# Side-chain substitutions in a minibinder directed at an N-acetyltransferase domain-containing protein

The starting design was a 75-residue minibinder whose three helices lay against an N-acetyltransferase domain-containing protein. All structures and effects described here were derived by computation, and none was measured experimentally.

Target sequence: MIKAKAGVVSLKVLETDRLILRWQTAEDADFVLKLMNEPSWIRFIGDRGLRTTEDARNFILNGAVAMYEKHGFGLYLIELKEGNVPIGLCGLIKRDSLEDVDIGFALLPAYWSKGYAYEAASAVLAHGKEVFGLKRIVAITNPDNASSANLLKKIGLQEKGMITLPNATEAVRFFEIEF

Starting design: MDFSKLSAEEASDVFQKMMAEFRRLKDNPKSEGDDRRKDEVAGEIRDFLAFAKADAGPDSFPVLMYQRIFEVALQ

Here is the predicted structure of the unmutated complex.
């Protein structure tokens, strides 16, 4: 058997001191299912109704992967370098409901308060500016999600008030950074 | 550049750096030579994509994503 060199391709998009951010694939379905059914995800982001591995697989393909195919960016899977352990999602999102690209992040609760979200989100901001030429990145948070709001301020976004998205009944906090 | 000497990890980093430089030159030119340098970097990106397609296959997921990122930047 001829052993091939690893080649010039990998799933890695970004690397930080402790983290790899990579494209999601259908093989991440069990992790995504777990994360999107966390009580905090449901409370602050919403329940998409994913209940099976196949639901999650389809969600990845029609969500994150479709966004990579359309825009080149999307929500990346965060892994700890040590052990290649998936811990959350962080990335850039283009919604029809917002004029600008927004940044989003969510981690499994076991990995909160360790600086991982700050580390990932800081890298994603630089990535959006440098690779995609974004002049402005925005973010929205549920009004009672103080920890996400604090993180957004810490990475340099400024709160600009409340907005109500189309077809929503509740206002969300709106943040932006200009480069 | 001889892309055959890169690991997969190094190749990802090299691609991201080439894209960042291309984007900088395209969107924020600073000198008279920036148009020529932009075209040179675009050529290097095309050479990288051609090598990646030959090495990993034109339909491999990372190759498709590298190609998409470059296509978006050209618009």
């Amino acid at each position: 058997m001829i052993k091939a060199k690893a080649g010039v391709v990998s799933l890695k998009v970004l690397e930080t001191d402790r983290l790899i951010l990579r494209w999601q694939t259908a093989e991440d379905a069990d992790f995504v299912l777990k994360l999107m059914n966390e009580p905090s995800w449901i409370r602050f982001i919403g329940d998409r109704g994913l209940r099976t591995t196949e639901d999650a697989r389809n969600f990845i393909l029609n969500g994150a992967v479709a966004m990579y195919e359309k825009h080149g960016f999307g929500l990346y899977l965060i892994e700890l370098k040590e052990g290649n352990v998936p811990i959350g999602l962080c990335g850039l999102i283009k919604r029809d409901s917002l004029e600008d690209v927004d940044i989003g992040f969510a981690l499994l609760p076991a990995y909160w308060s360790k600086g991982y979200a700050y580390e990932a989100a800081s890298a994603v901001l630089a990535h959006g500016k440098e690779v995609f030429g974004l002049k402005r990145i925005v973010a929205i948070t549920n009004p009672d999600n103080a920890s996400s709001a604090n993180l957004l301020k810490k990475i340099g976004l400024q709160e600009k008030g409340m907005i109500t998205l189309p077809n929503a009944t509740e206002a969300v906090r709106f943040f932006e950074i200009e480069f | 550049m001889d892309f055959s000497k890169l690991s997969a990890e190094e190749a990802s980093d090299v691609f991201q750096k080439m894209m960042a430089e291309f984007r900088r030159l395209k969107d924020n030119p600073k000198s008279e030579g920036d148009d020529r340098r932009k075209d040179e970097v675009a050529g290097e990106i095309r050479d990288f994509l051609a090598f990646a397609k030959a090495d990993a296959g034109p339909d491999s997921f990372p190759v498709l994503m590298y190609q998409r990122i470059f296509e978006v930047a050209l618009q």

The binder's first helix ran from Ala8, beside the target's N-terminal loop, to Arg23, which hydrogen-bonded to the backbone of target Val131 and Phe132. Between them, binder Asp13 formed a salt bridge with target Lys12. The second helix brought Phe51, Asp55 and Ala56 against the target loop at Val8 and Val9. On the third helix, Phe61, Pro62, Met65 and Tyr66 gathered around target Trp23, while binder Arg68 reached target Glu69.

Each candidate was made from the running best, initially this design, and compared with it. Substitutions always refer to the binder.

## 1. D55L

For the D55L variant, predicted binding was essentially unchanged. Asp55, on the second helix, had hydrogen-bonded to the backbone of target Val8, and leucine packed against that valine instead. The nonpolar contact may have roughly compensated for the polar one. The starting design was retained.

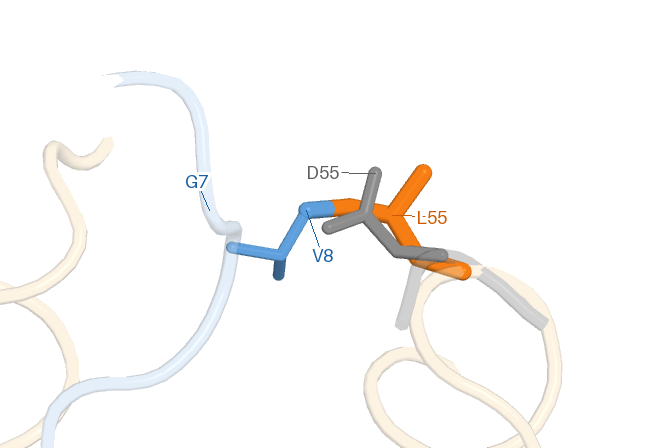
D55L beside target Gly7 and Val8, with the old side chain in gray, the new one in orange and target residues in blue. Throughout, dashed lines are the polar contacts of just the one model drawn; the text follows the consensus of the predictions, so the two can differ.

## 2. N28E

N28E probably left the modelled binder holding the target about as tightly. Asn28 lay in a binder loop without a steady target contact, and glutamate only grazed target Lys135. The opposite charges formed no salt bridge, and the substitution was not kept.

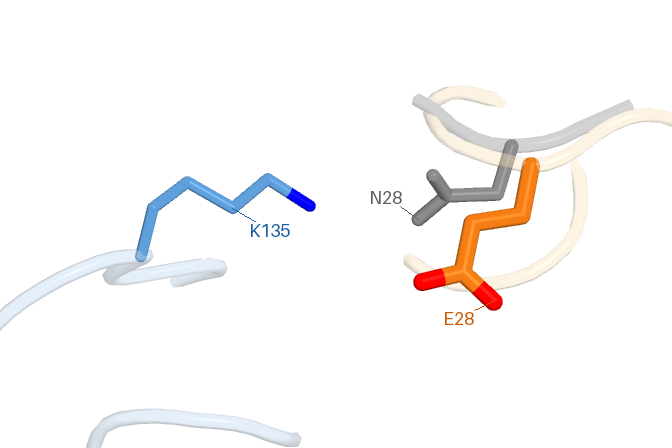
N28E shown with target Lys135.

## 3. M65R

M65R was predicted to weaken binding greatly. Met65, on the third helix, had rested against target Trp23, Tyr68 and Glu69, whereas arginine found no lasting partner. A flexible, nonpolar methionine presumably suited the aromatic rings better than a charged group did, even with a glutamate nearby. Methionine was retained.

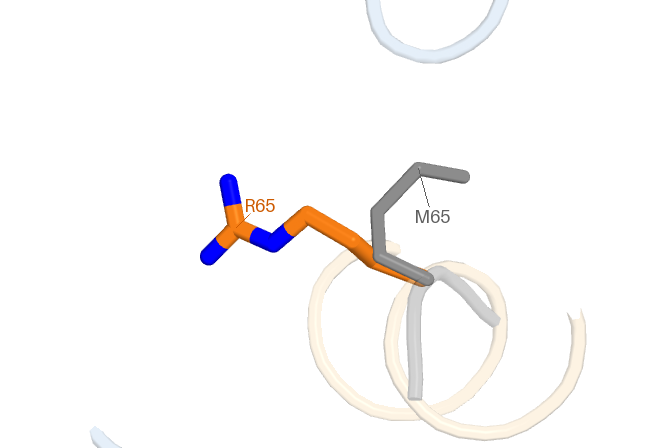
M65R with the old binder laid onto the new pose and no target residue close enough to be drawn.

## 4. S7V/A11S/V63I/R68Y

The computed interface after S7V/A11S/V63I/R68Y was plausibly far less stable, and the candidate was discarded. Binder Ser7 and Val63 had only brushed target Gly7 and Val9, respectively. Binder Ala11 had packed against target Val8, and binder Arg68 had both packed and hydrogen-bonded with target Glu69. The variant could not be placed reliably on the target, and the loss could not be assigned to any single substitution.

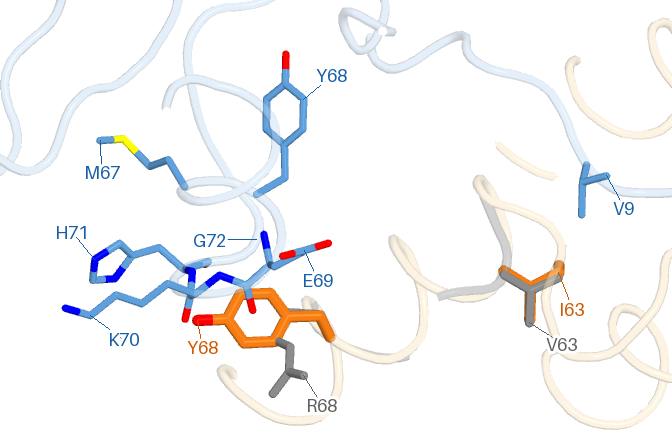
R68Y and V63I, laid onto the earlier design's pose, with target Val9 and Met67 through Gly72.

## 5. A8V/D27A/M65G/R68P

According to the prediction, the A8V/D27A/M65G/R68P variant probably bound much less strongly. Binder Ala8 had shared a backbone hydrogen bond with target Gly7, binder Asp27 had skimmed target Gly133 and Lys135, and binder Met65 and Arg68 had covered target Trp23, Tyr68 and Glu69 between them. No dependable pose emerged. Glycine and proline both tend to destabilize helices and may have disturbed the third, although their effects were not isolated. The starting design remained the running best.

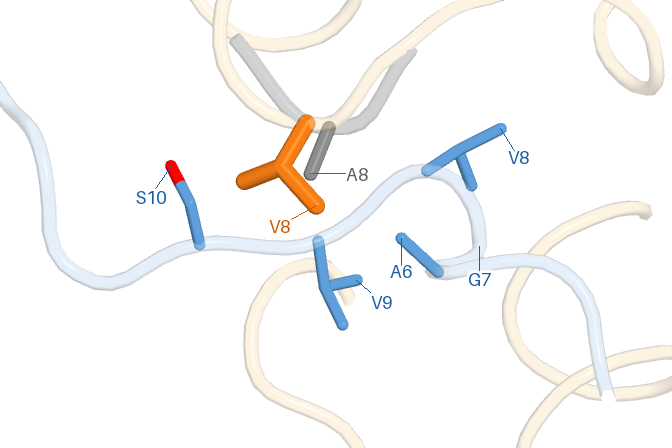
A8V, laid onto the earlier design's pose, with target Ala6 through Ser10.

## 6. S12A

For the S12A variant, predicted binding was better. Ser12, on the first helix, had hydrogen-bonded to the backbone of target Lys12, and alanine packed against the same residue. Alanine favors helices and has no hydroxyl to be stripped of water, which may have outweighed the lost bond. This candidate became the running best.

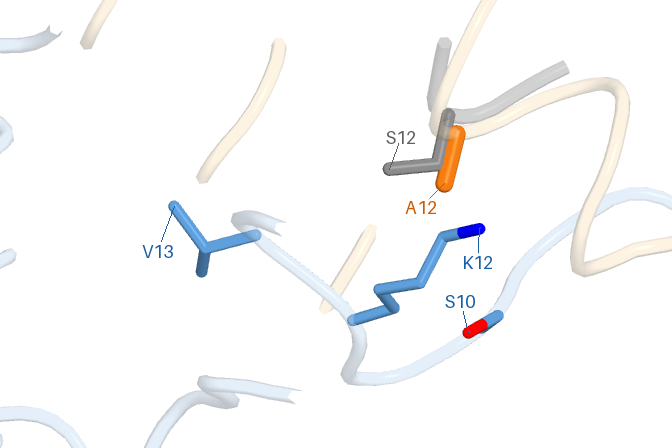
S12A shown with target Ser10, Lys12 and Val13.

## 7. R23E

R23E probably left the modelled binder holding the target far less tightly. Binder Arg23 had lain against target Glu130, Phe132 and Gly133 and hydrogen-bonded to the backbone of target Val131 and Phe132. Glutamate cannot donate such bonds and might have been repelled by target Glu130. The variant had no reliable pose and was set aside.

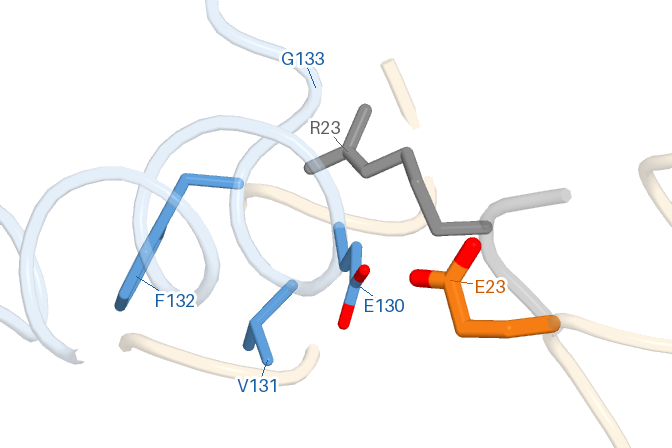
R23E shown with target Glu130, Val131, Phe132 and Gly133.

## 8. R68L

R68L was predicted to weaken binding severely. In the running best, Arg68 packed against target Glu69 and hydrogen-bonded to the backbone of target Glu69 and Lys70. The leucine variant could not be positioned with confidence, perhaps because a shorter hydrocarbon side chain offered nothing to those backbone carbonyls. Arginine stayed.

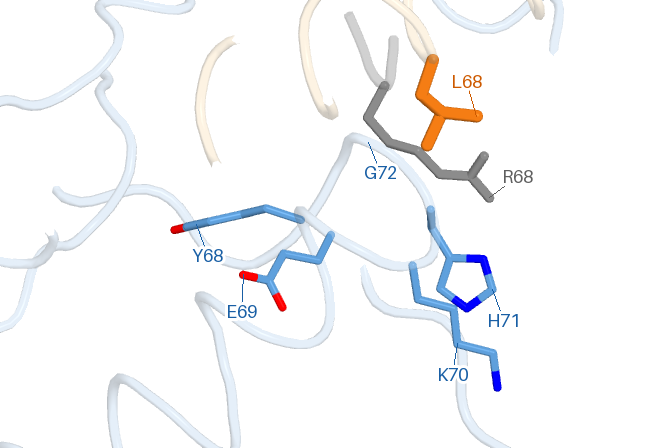
R68L shown with target Tyr68 through Gly72.

## 9. Q16N

The computed interface after Q16N was plausibly more stable. Gln16, on the first helix, had made only glancing contact with target Val13, His127 and Val131. Asparagine hydrogen-bonded to the backbone of target Val13 and packed against target Val131, suggesting that the shorter side chain placed its amide better. Binder Met19 also gained contact with target Val131, although binder Ala8 and Phe61 lost their packing against target Val9 and Leu11, respectively. Q16N was carried forward with S12A.

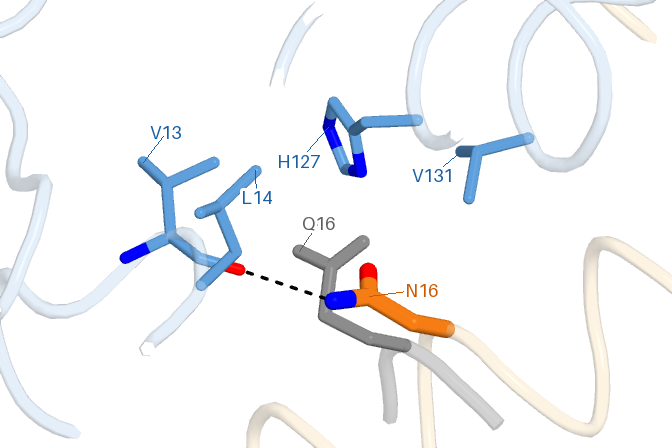
Q16N shown with target Val13, Leu14, His127 and Val131.

## 10. A20V/D55R/P62E/M65F

The A20V/D55R/P62E/M65F variant was expected to bind much less strongly and was not kept. Binder positions 20, 55 and 65 retained their partners, while Glu62 stayed against target Val9 and Trp23 and exchanged target Ser10 for Leu11. Elsewhere, binder Asn16 and Met19 lost their packing against target Val131, and binder Glu9 lost a backbone hydrogen bond to target Lys12. This loosening, or the new charge among nonpolar residues, may have contributed, but the substitutions' effects could not be separated.

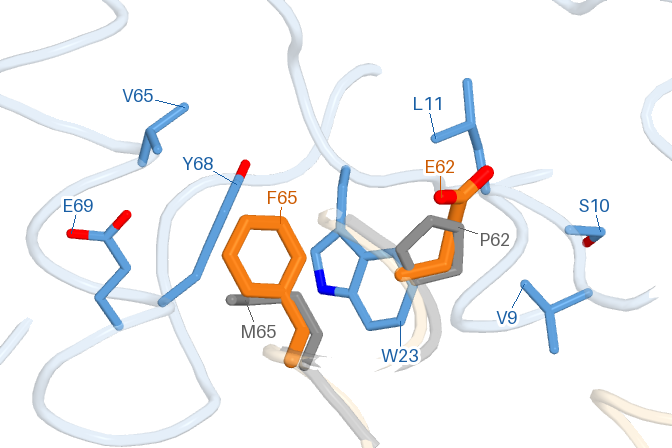
P62E and M65F shown with target Val9, Ser10, Leu11, Trp23, Val65, Tyr68 and Glu69.

## 11. F61E

For the F61E variant, predicted binding was worse. Phe61, on the third helix, had packed against target Trp23, Val65 and Tyr68. Glutamate instead touched target Leu11 and hydrogen-bonded to target Thr25, close to the like charge of target Glu27. The pose shifted, and binder Glu9, Ala12 and Asp13 lost their interactions with target Lys12. New contacts along the first helix apparently did not compensate, and the running best was unchanged.

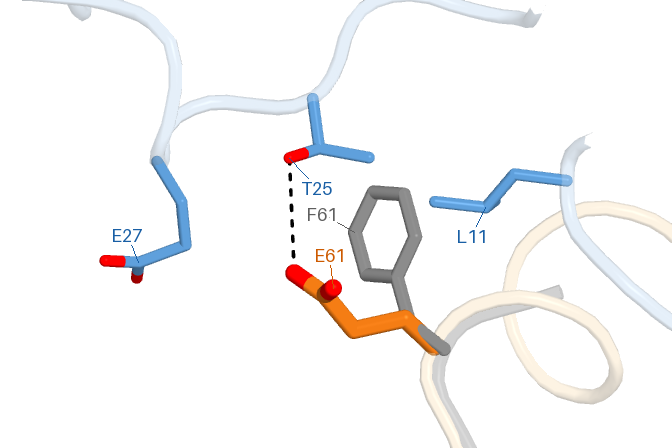
F61E with target Leu11, Thr25 and Glu27, the old binder laid onto the new pose.

## 12. K17R

K17R was predicted to weaken binding greatly. Neither lysine nor arginine at this first-helix position held a steady target contact. Binder Arg68 lost its hydrogen bond and packing with target Glu69, while binder Asp27 gained a salt bridge to target Lys135. The local contacts did not explain so large an effect. Lysine was retained.

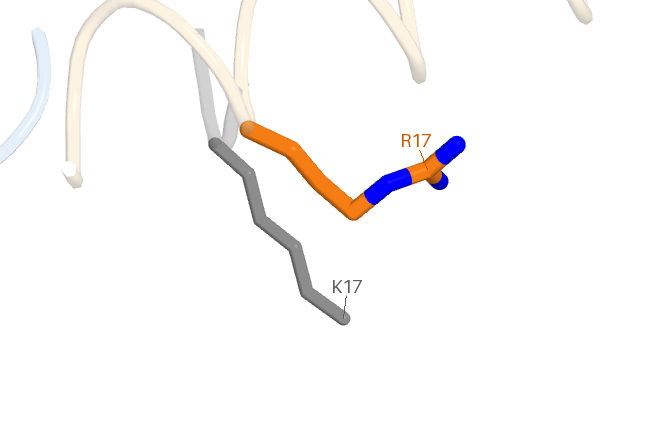
K17R, with no target residue close enough to be drawn.

## 13. F61I

The modelled interface after F61I was plausibly less stable. Isoleucine lay against target Leu11 and Thr25, giving up phenylalanine's contacts with target Trp23, Val65 and Tyr68. The salt bridge from binder Asp13 to target Lys12 also disappeared, despite new hydrogen bonds elsewhere. Hydrophobicity alone thus seemed unable to replace the reach of the aromatic ring, and the candidate was dropped.

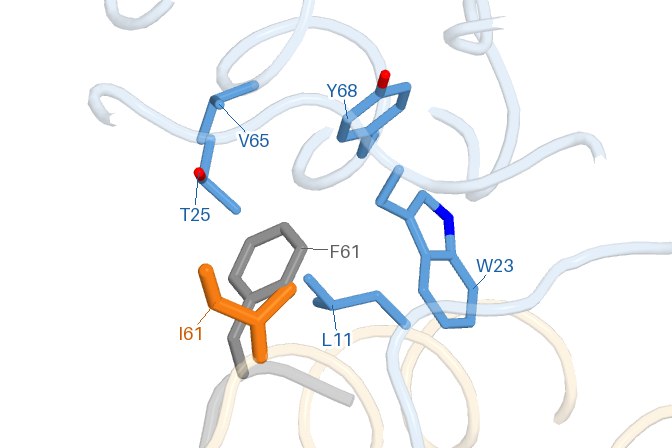
F61I shown with target Leu11, Trp23, Thr25, Val65 and Tyr68.

## 14. D13N

In the prediction, the D13N variant probably bound about as strongly. Binder Asp13 had paired with target Lys12 but also sat near the negative charge of target Glu15, and asparagine scarcely reached either. Removing an attraction together with a repulsion may have left little net change. The substitution was not adopted.

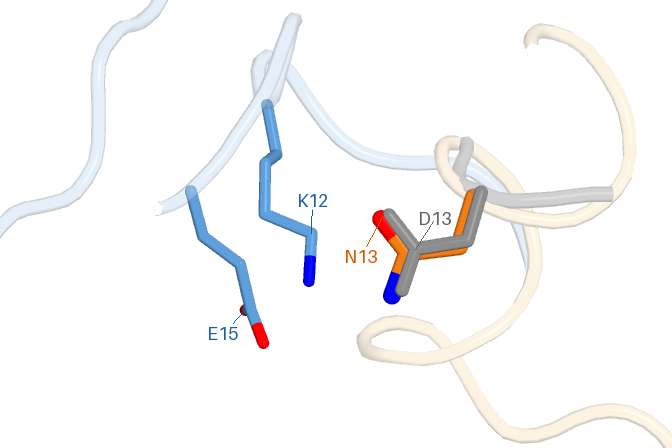
D13N shown with target Lys12 and Glu15.

## 15. R68Y

For the R68Y variant, predicted binding was far worse, and no trustworthy pose was obtained. Tyrosine can donate a hydrogen bond, but its rigid ring probably could not reproduce arginine's approach to the backbone of target Glu69 and Lys70. Together with R68L, this suggested a need for a long, flexible donor, and Arg68 was retained.

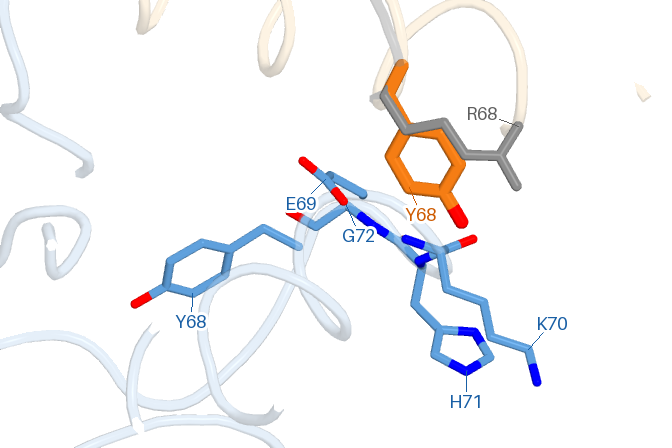
R68Y, laid onto the earlier design's pose, with target Tyr68 through Gly72.

## 16. Y66R

Y66R probably left the modelled binder holding the target much less tightly. Tyr66, on the third helix, had packed against target Val9 and Trp23, whereas the arginine variant could not be placed reliably. As with M65R, a positive charge seemed poorly suited to this nonpolar surface. The candidate was discarded.

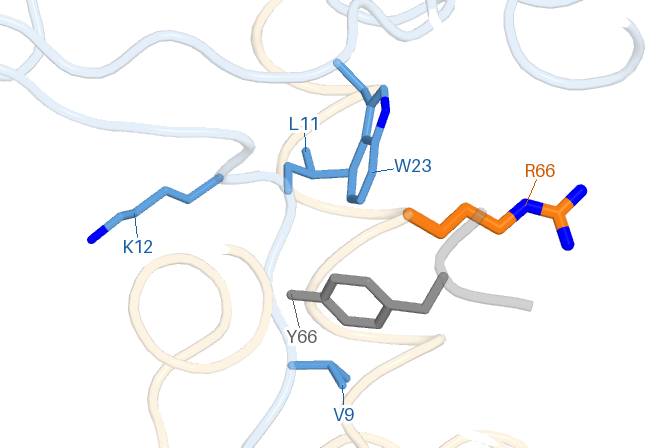
Y66R, laid onto the earlier design's pose, with target Val9, Leu11, Lys12 and Trp23.

## 17. A8P

A8P had no appreciable effect on predicted binding. Ala8, near the beginning of the first helix, had formed a backbone hydrogen bond with target Gly7. Proline, which lacks a backbone amide hydrogen, packed against target Val9 and Ser10 instead. The exchange appeared roughly even, and alanine stayed.

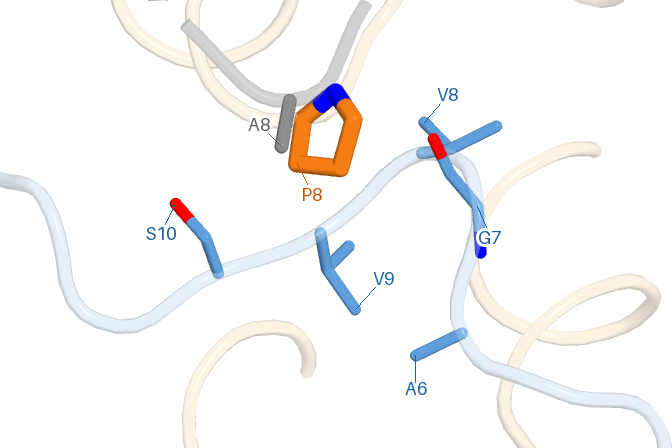
A8P shown with target Ala6 through Ser10.

## 18. D13T/A20V/F61E/V72T

The computed interface after D13T/A20V/F61E/V72T was plausibly more stable, and the candidate became the running best. The pose shifted. Binder Thr13 only grazed target Val131, lacking both aspartate's salt bridge and its proximity to target Glu15. Binder Val20 packed against target Phe132, whereas alanine had met target Glu130. Binder Glu61 left the aromatic patch for target Thr25, near target Glu27, and binder Thr72 rested on target Glu69, whereas valine had merely brushed target His71.

The first helix also changed partners. Binder Ala8, Glu9 and Asn16 gained packing against target Lys12, Leu14 and Phe132, respectively, while binder Ala12 lost its packing and Asn16 its hydrogen bond to target Val13. Since F61E alone had been unfavorable, the gain presumably depended on the accompanying substitutions, but none could be credited individually.

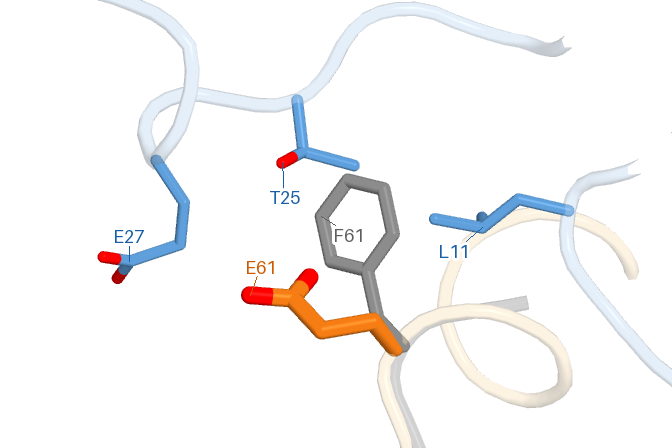
F61E with target Leu11, Thr25 and Glu27, the old binder laid onto the new pose.

## The resulting design and the target's preferences

The best design overall carried S12A/D13T/Q16N/A20V/F61E/V72T. It was predicted to bind far better than the starting design, and its interface was modelled with confidence.

Final design: MDFSKLSAEEAATVFNKMMVEFRRLKDNPKSEGDDRRKDEVAGEIRDFLAFAKADAGPDSEPVLMYQRIFETALQ

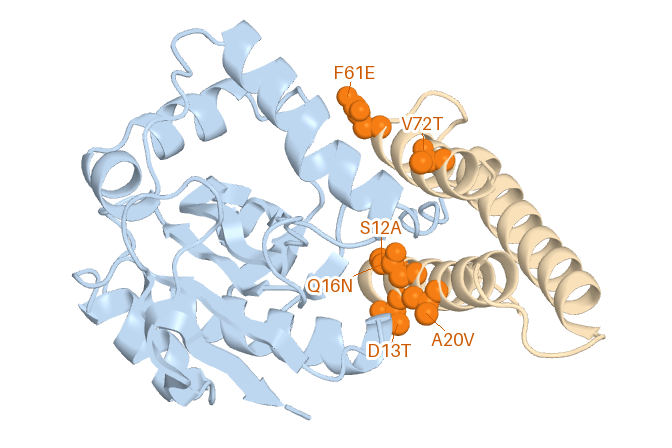
The whole final complex, with the target in pale blue, the binder in pale orange and side chains that differ from the start as orange spheres.

The predictions favored large nonpolar or aromatic side chains around target Trp23. In the final pose, binder Met65, Tyr66 and Ile69 covered this residue and extended to target Val9, Val65 and Tyr68. Binder Pro62 and the second helix lay along the target's N-terminal loop, with binder Asp55 hydrogen-bonding to its backbone.

They also favored arginine at binder positions 23 and 68, although the partners depended on the pose. Arg23 finally bonded to the backbone of target Glu69, and Arg68 formed a salt bridge with the same residue. Along the first helix, compact side chains were preferred: alanine at 12 and asparagine at 16 each improved predicted binding, whereas Val20, against target Phe132, was supported only in combination. Binder positions 8, 13, 28 and 55 tolerated the single substitutions tried without benefiting from them.

The predictions argued against arginine at binder positions 65 and 66, glutamate at 23, leucine or tyrosine at 68 and, for unclear reasons, arginine at 17. At position 61 they favored phenylalanine over isoleucine or glutamate when nothing else changed, and glutamate was carried forward only with accompanying substitutions in a shifted pose.